The surface this nanobody covers on its target, a TNT domain-containing protein from Mycobacterium, is made of a short helix, the loop leading into it and the strands alongside. It mixes nonpolar side chains with acidic glutamates. All structures and binding effects described here are computed, and none has been measured.

Target sequence: MIYPDKDDPAKPYAIPGTAHDMTEAEIWALDGTKVDRIGYPGGEWLAPVGTPYEARSLPHTNLDKPYFAYTVNVKAGLPPGWKLEESLAAPWFGHPGGGPQYKIIAPPDDWPKVQDLIDRGFLTRD

Starting nanobody: QVQLVETGGGLVQPGGSLRLSCTASGFTLSFRWVTWYRQAPGKQRELVAVIGHDGITKNYTDSVRGRFTISRDNTKNMVYLQMNSLKPEDTAVYYCNVGFLNSWGQGTQVTVSS

Modelled complex:
């Protein structure tokens, strides 16, 4: 099974041209919205609740992982220097992709996890 | 050339309505977030409304909530700001922007005056 590779332009995780760092106004619009993850909060990725599985371009083995949903609380803010990148998922694993996805971006030497946003109160587990 | 153009401003009495348009040239809005800002004389530019590419994820500043509606038509490559129940304090130059642009257009003047 071939996987996306952030270091190989021939294997992009996002549809080319669709990734951008979300502005403060865009994050402000997420307040009170629901995001989810298929997997424990040790990863960097979230999607809007309701994004179809095939639009996420995840391997079928992710169906064995737990599902968690969260409410966004922008008042808590992101950690200093952290951002959210929005993109549309590239087609992988036989799926068409195209679903919106959020990646936590941290300064060098930080390893961001969804759990860090939960601990800060930016995400509240539903 | 990549740019956003604001249109639809004008002079209107209090309680009136205007519809602003934000048009992109040189790129498509279909997967972009669009934010409206406004700037009154002597004030800093402030957020008004934002719409995600899904046309559903939206927010408004408190002073316009319930009076303004942001919407989009991706087939026309346009975003709109419908402004109802206008008040003198809504008088400003209105600008739209996308996150990757580091420059502002000329904006469109809205004047609400008796």
């Amino acid at each position: 099974m071939i996987y996306p590779d952030k270091d190989d332009p021939a294997k992009p995780y996002a549809i080319p041209g669709t990734a951008h760092d979300m502005t403060e106004a865009e994050i402000w619009a997420l307040d009170g919205t629901k995001v989810d993850r298929i997997g424990y909060p040790g990863g960097e990725w979230l999607a809007p609740v309701g994004t179809p599985y095939e639009a996420r371009s995840l391997p079928h083995t992710n169906l064995d992982k737990p599902y968690f949903a969260y409410t966004v609380n922008v008042k808590a803010g992101l950690p200093p220097g952290w951002k959210l990148e929005e993109s549309l998922a590239a087609p992988w694993f036989g799926h068409p992709g195209g679903g919106p996805q959020y990646k936590i971006i941290a300064p060098p030497d930080d390893w961001p996890k969804v759990q860090d946003l939960i601990d800060r109160g930016f995400l509240t587990r539903d | 050339q990549v740019q956003l153009v604001e249109t639809g401003g004008g002079l209107v009495q209090p309680g009136g309505s205007l519809r602003l348009s934000c048009t992109a040239s040189g790129f498509t809005l279909s997967f972009r977030w669009v934010t409206w800002y406004r700037q009154a004389p002597g004030k800093q530019r402030e957020l008004v409304a934002v719409i995600g590419h899904d046309g559903i994820t939206k927010n408004y500043t408190d002073s316009v909530r319930g009076r303004f509606t942001i919407s989009r038509d991706n087939t026309k490559n346009m975003v709109y700001l419908q402004m109802n129940s206008l008040k003198p304090e809504d008088t400003a130059v209105y600008y739209c922007n996308v996150g990757f642009l580091n420059s502002w257009g000329q904006g469109t003047q809205v004047t609400v005056s008796s």

Residues are numbered sequentially along each chain, not by an antibody scheme. At the start, the binder's framework residue L47 and its CDR2 residues V50, T57 and N59 lie against the target helix. Binder W33 in CDR1 and H53 in CDR2 both reach target E86 on a strand. Each mutant is made from the incumbent, the best design so far, and compared with it.

Problem: Determine whether the W33→K mutant retains, exceeds or falls short of the incumbent's predicted binding.

Solution: It falls far short. In CDR1, W33 rests against target M22, E26, A29, L30 and E86, and hydrogen-bonds to E86. With lysine, the model finds no reliable placement for the binder. A positive charge might seem to suit the glutamates, but a thin, flexible chain probably cannot replace the broad indole ring.

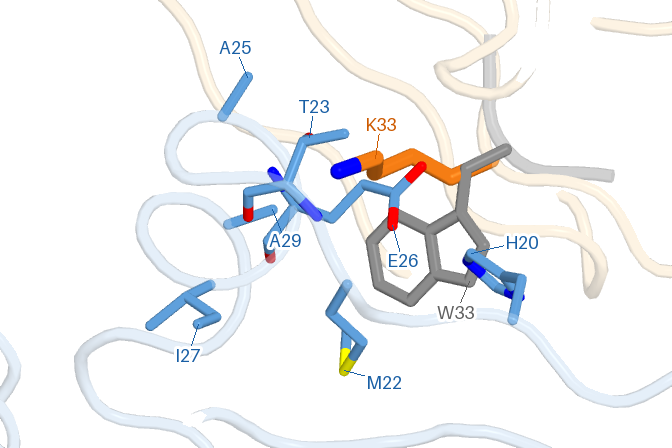
W33→K is overlaid on the earlier pose near target M22, E26 and A29, with the old side chain gray, the new one orange and target residues blue. In every panel, a dashed line is a polar contact in that particular model; the text goes by what most predictions agree on, which may be fewer bonds.

Problem: Assuming F31→Y/R32→S/N59→W were built, would it beat the incumbent at binding the target?

Solution: Probably not; it is predicted to fall far short. In CDR1, F31 and R32 only graze target L88 and G17, respectively. N59 does more, lying against target W28 and A29 and hydrogen-bonding to the W28 backbone. The mutant has no dependable pose. Losing that bond is a plausible cause, though the substitutions cannot be separated here.

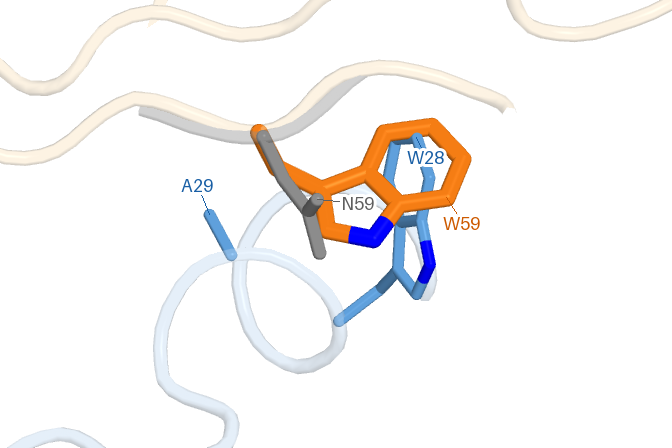
N59→W is overlaid on the earlier pose beside target W28 and A29.

Problem: May I ask whether F31→M/W33→H/G99→N is bad news for binding?

Solution: Yes, the prediction is very bad news, and the binder's position becomes uncertain. Before the change, F31 brushes target L88, and G99 in CDR3 brushes target T23 and E26. Histidine may be too small to span target M22 to E86 as W33 does, but either accompanying substitution could also hurt.

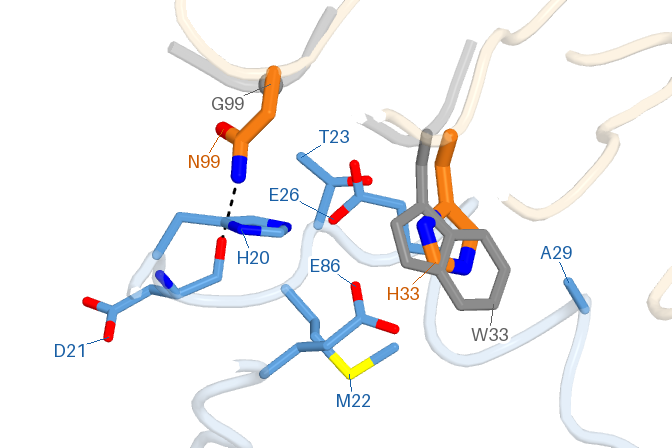
W33→H/G99→N is shown with target H20, M22, T23, E26 and E86.

Problem: Determine whether R32→H/V50→R/T57→S retains, exceeds or falls short of the incumbent's modelled binding.

Solution: It falls short by a wide margin, with no convincing complex. V50 nestles against target A25, E26, W28 and A29, T57 leans on A29, and R32 hardly meets the target. A long, charged arginine may not fit where valine meets the helix, although this mutant does not isolate that effect.

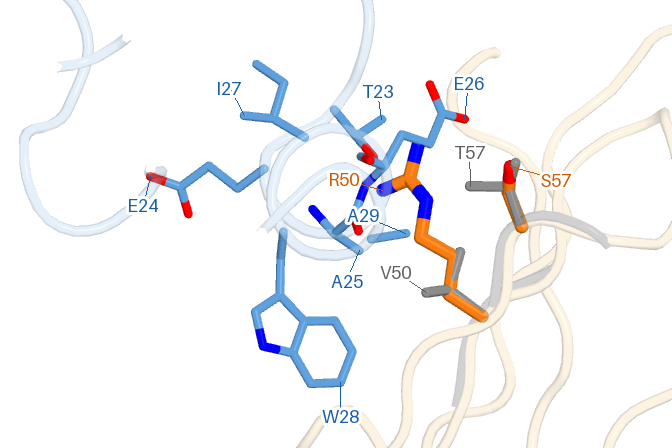
V50→R/T57→S is overlaid on the earlier pose against target A25, E26, W28 and A29.

Problem: If R32→Y/W33→Y/K58→L were built, would it outbind the incumbent?

Solution: Probably not; it is expected to do far worse. R32 only skims target G17, as K58 in CDR2 skims target A29, so suspicion falls on the well-packed W33. Tyrosine stays aromatic but changes the ring's shape and moves the donor available to target E86. With combined substitutions and no trustworthy pose, that remains an inference.

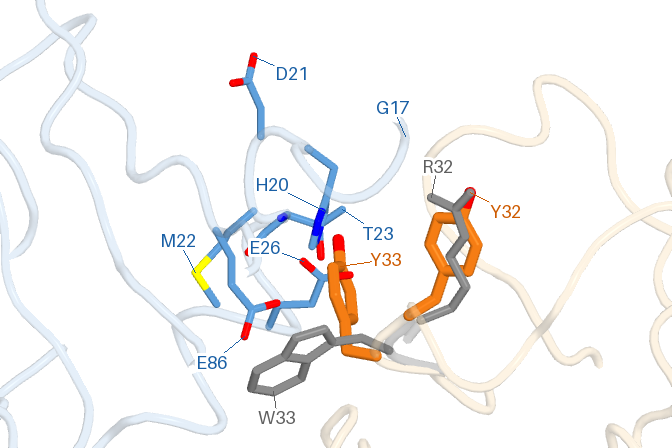
R32→Y/W33→Y is overlaid on the earlier pose near target G17, M22, E26 and E86.

Problem: If you don't mind my asking, is N59→I bad news for binding?

Solution: Yes, a large loss is predicted, and the binder no longer docks convincingly. Isoleucine could in principle touch target W28 and A29, but its side chain cannot hydrogen-bond to the W28 backbone. This lone substitution suggests that asparagine's compact amide matters.

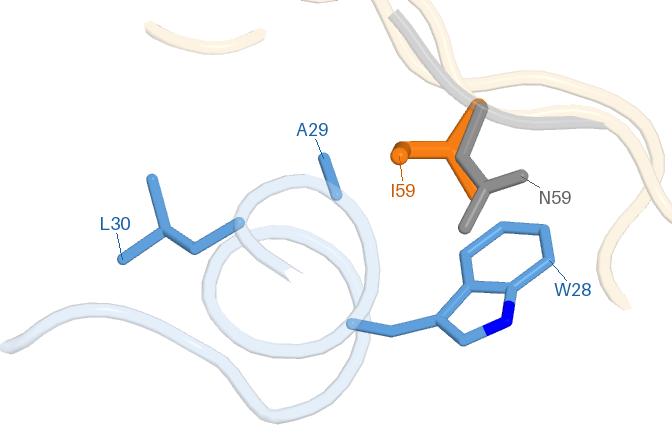
N59→I is overlaid on the earlier pose beside target W28, A29 and L30.

Problem: Determine whether W33→P retains, exceeds or falls short of the incumbent's computed binding.

Solution: It falls far short, leaving no reliable arrangement of the two chains. Proline has neither the reach to cover target M22 and E26 nor a donor for target E86. It may also distort the CDR1 backbone.

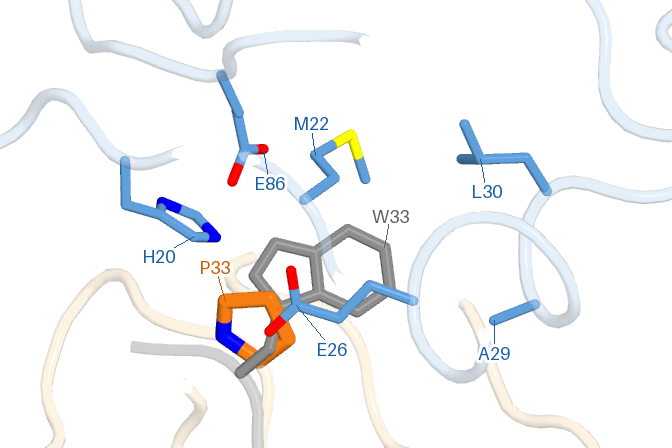
W33→P is overlaid on the earlier pose among target M22, E26, L30 and E86.

Problem: Assuming T57→N/K58→V/N59→E were built, would it bind better than the incumbent?

Solution: Probably not; the prediction is far worse and the pose doubtful. This whole stretch of CDR2 borders target A29, though K58 makes only glancing contact. Glutamate cannot donate a hydrogen bond to the target W28 backbone and brings charge to a largely nonpolar spot, which may explain part of the loss.

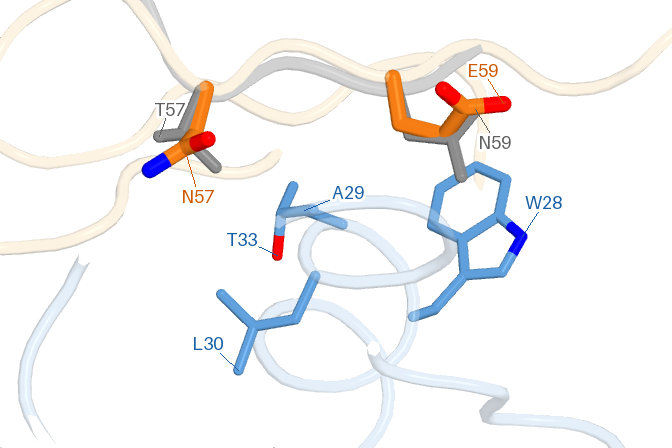
T57→N/N59→E is overlaid on the earlier pose near target W28, A29, L30 and T33.

Problem: May I ask whether F31→P is bad news for binding?

Solution: Yes, predicted binding drops sharply, and no credible pose emerges. F31 scarcely reaches target L88, so its contacts do not explain the result. Proline may force CDR1 into a shape that displaces the binder's nearby W33.

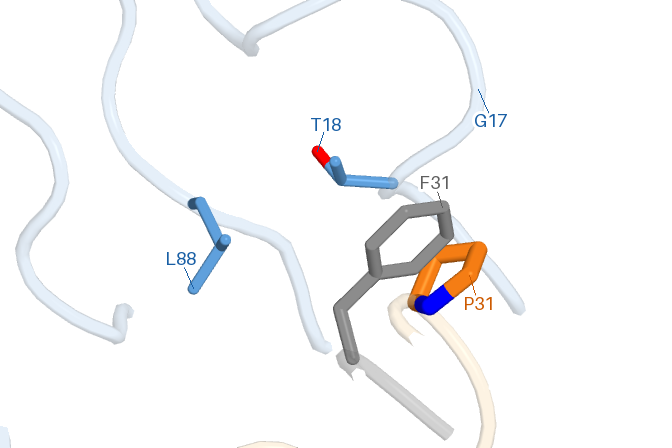
F31→P is shown with target G17, T18 and L88.

Problem: Determine whether R32→W retains, exceeds or falls short of the incumbent's predicted binding.

Solution: It falls short, plainly but less drastically than the earlier mutants. Arginine merely grazes target G17, whereas tryptophan settles against target H20. The contacts do not account for the loss, and they show that added packing need not improve a design.

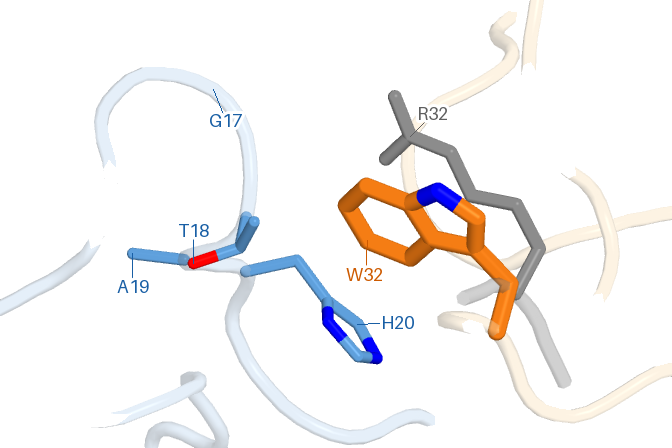
R32→W is shown along target G17, T18, A19 and H20.

Problem: Assuming H53→Y were built, would it beat the incumbent at binding?

Solution: Probably not; it is modelled as far weaker, without a settled pose. H53 hydrogen-bonds to target E86 and rests on target P100. Tyrosine can donate a hydrogen bond too, but its longer, rigid side chain may hold the donor in an unsuitable place.

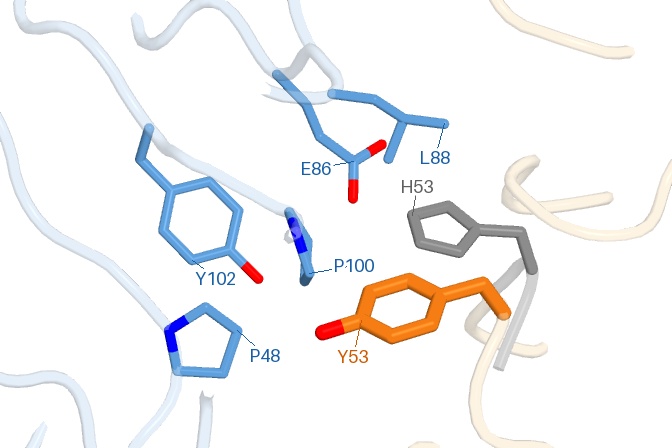
H53→Y is shown with target E86, L88, P100 and Y102.

Problem: If you don't mind my asking, is F31→Q/H53→R/G99→H bad news for binding?

Solution: No, the prediction is good news, and this mutant becomes the incumbent. Where H53 has a hydrogen bond to target E86 and contact with P100, R53 forms a salt bridge with E86, hydrogen-bonds to the target T18 backbone and lies against target L88. In CDR3, H99 meets target H20, replacing glycine's faint contacts with T23 and E26. Q31, like phenylalanine, only brushes target L88. Meanwhile W33 gains contact with target H20 and loses A29. Arginine's reach and charge look helpful, but the credit belongs to the substitutions together.

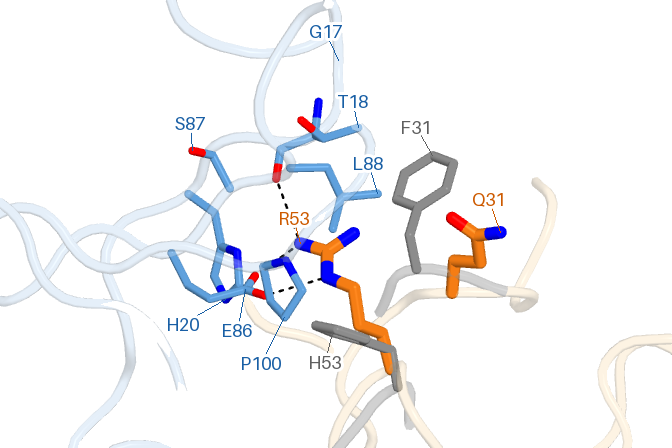
F31→Q/H53→R is shown with target T18, E86, L88 and P100.

Problem: Determine whether T57→D retains, exceeds or falls short of the incumbent's modelled binding.

Solution: It falls far short. Threonine sits against target A29, while aspartate only skims target A29, L30, T33 and Y102. A carboxylate probably pays to shed water beside this nonpolar part of the helix and gets little in return.

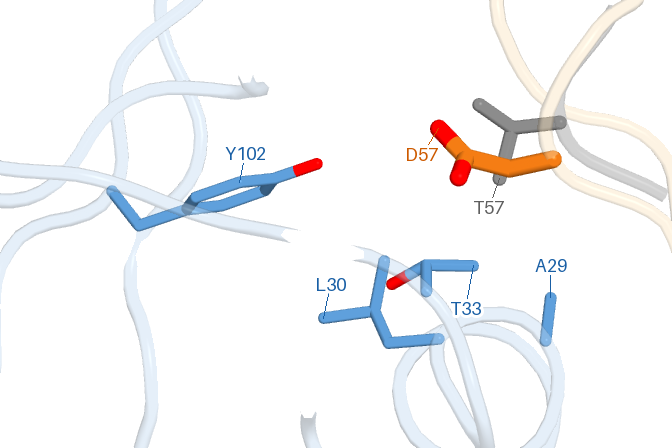
T57→D is shown beside target A29, L30, T33 and Y102.

Problem: If R53→E were built, would it outbind the incumbent?

Solution: Probably not; it is predicted to be far weaker and cannot be placed with confidence. The substitution removes the arginine that engages target E86, L88 and the T18 backbone. Glutamate would probably be repelled by E86, which supports a role for positive charge here.

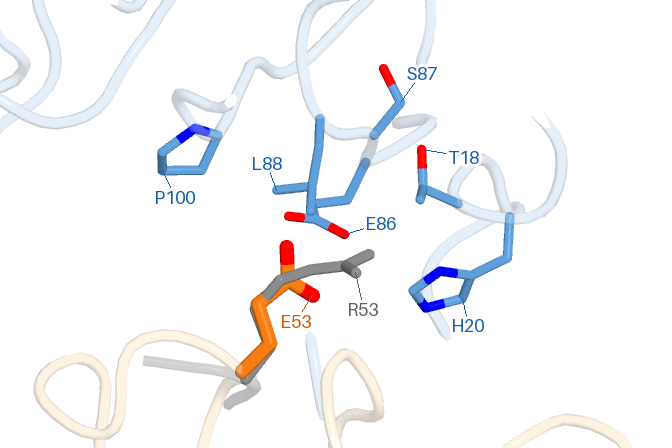
R53→E is shown with target T18, E86 and L88.

Problem: May I ask whether T57→V is bad news for binding?

Solution: No, it is good news: predicted binding improves, and V57 joins the incumbent. Valine keeps threonine's branched shape and its contact with target A29, but carries a methyl in place of the hydroxyl. No new contact appears, and binder V50 loses touch with target E26. The gain may come from a better nonpolar match to A29, consistent with aspartate's poor showing.

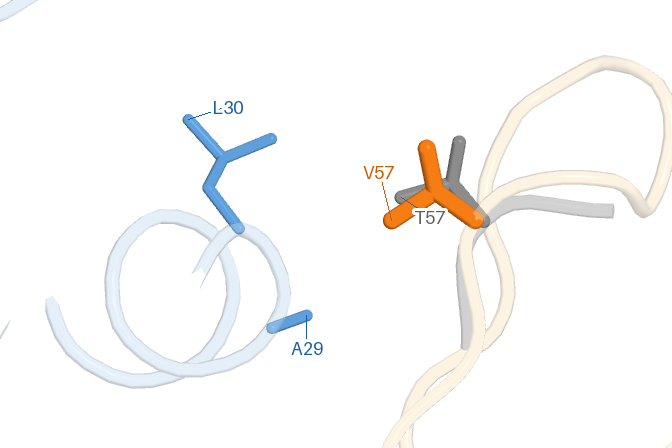
T57→V is shown beside target A29 and L30.

Problem: Determine whether V50→I/N59→E/H99→F retains, exceeds or falls short of the incumbent's computed binding.

Solution: It falls far short, with no dependable complex. Isoleucine adds bulk where V50 meets target A25, W28 and A29. Glutamate removes the amide bonded to the target W28 backbone, and phenylalanine replaces the polar ring against target H20. Any could contribute, although N59→E also appears in an earlier losing mutant.

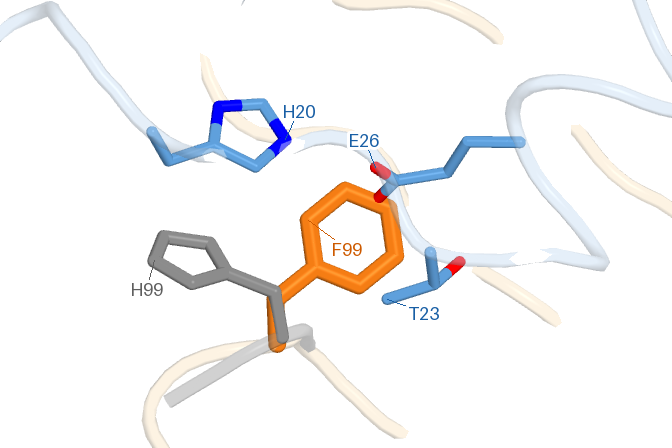
H99→F is overlaid on the earlier pose near target H20, T23 and E26.

Problem: Assuming N59→Y were built, would it beat the incumbent at binding?

Solution: Probably not; a large loss is expected, and the docking is uncertain. An aromatic ring might seem a natural partner for target W28. Like isoleucine, however, tyrosine probably cannot reproduce asparagine's close fit to W28 and A29 together with its bond to the backbone.

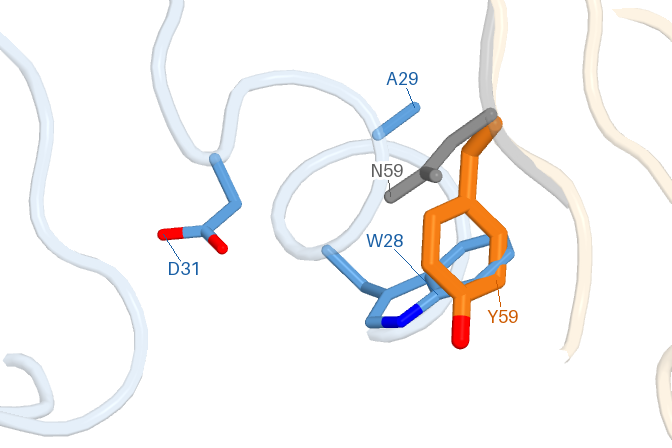
N59→Y is overlaid on the earlier pose beside target W28, A29 and D31.

Problem: If you don't mind my asking, is W33→N bad news for binding?

Solution: Yes, very bad news in the model, which yields no clear pose. In the incumbent, W33 covers target M22, E26 and E86 and hydrogen-bonds to E86. Asparagine offers a donor but little surface, suggesting that a donor alone is not enough.

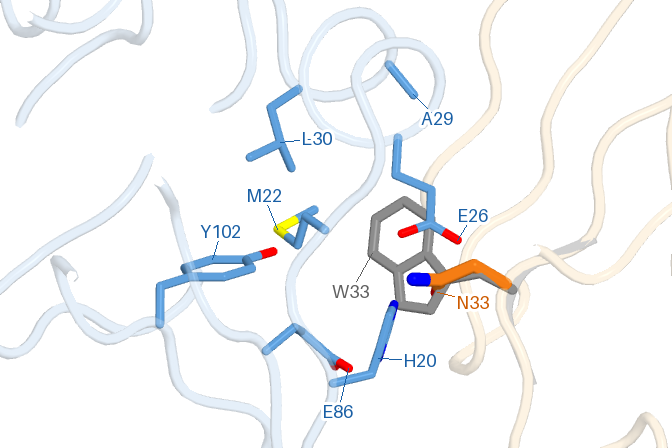
W33→N is overlaid on the earlier pose among target H20, M22, E26 and E86.

Problem: Determine whether V50→D retains, exceeds or falls short of the incumbent's predicted binding.

Solution: It falls far short, and the binder's placement becomes unreliable. V50 faces a nonpolar patch formed by target A25, W28 and A29. Aspartate is similar in size, so the cost of burying its charge is the likelier explanation.

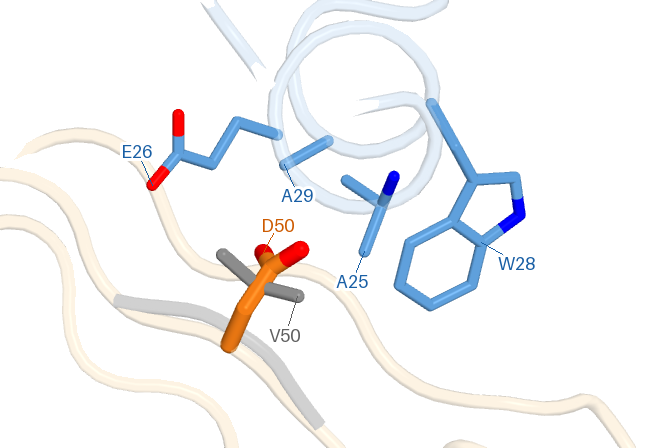
V50→D is overlaid on the earlier pose against target A25, E26, W28 and A29.

The best design overall carries F31→Q/H53→R/T57→V/G99→H. It is predicted to bind far better than the starting nanobody, and its interface is modelled with confidence.

Final sequence: QVQLVETGGGLVQPGGSLRLSCTASGFTLSQRWVTWYRQAPGKQRELVAVIGRDGIVKNYTDSVRGRFTISRDNTKNMVYLQMNSLKPEDTAVYYCNVHFLNSWGQGTQVTVSS

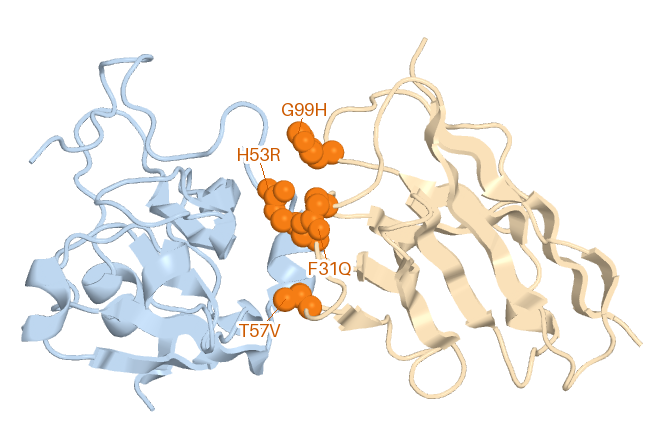
The final complex is shown with the target pale blue, the binder pale orange and the side chains that differ from the start as orange spheres.

Around target E86, the predictions favor tryptophan at binder position 33 and arginine at 53. The tryptophan hydrogen-bonds to E86 while covering target M22 and E26, and every mutant that replaces it fares far worse. The arginine supplies a salt bridge to E86 and reaches target L88 and the T18 backbone. Histidine at binder position 99 adds contact with target H20, though its own contribution, like that of binder Q31, is never isolated.

Along the target helix, the predictions favor modest nonpolar side chains, with binder L47, V50 and V57 together covering target A25, W28 and A29. Beside them, binder position 59 does best as asparagine, bonded to the target W28 backbone. In the binder, the predictions argue against charge at 50, an acid at 57, glutamate or tyrosine at 53, bulky or nonpolar replacements at 59, proline at 31 and tryptophan at 32.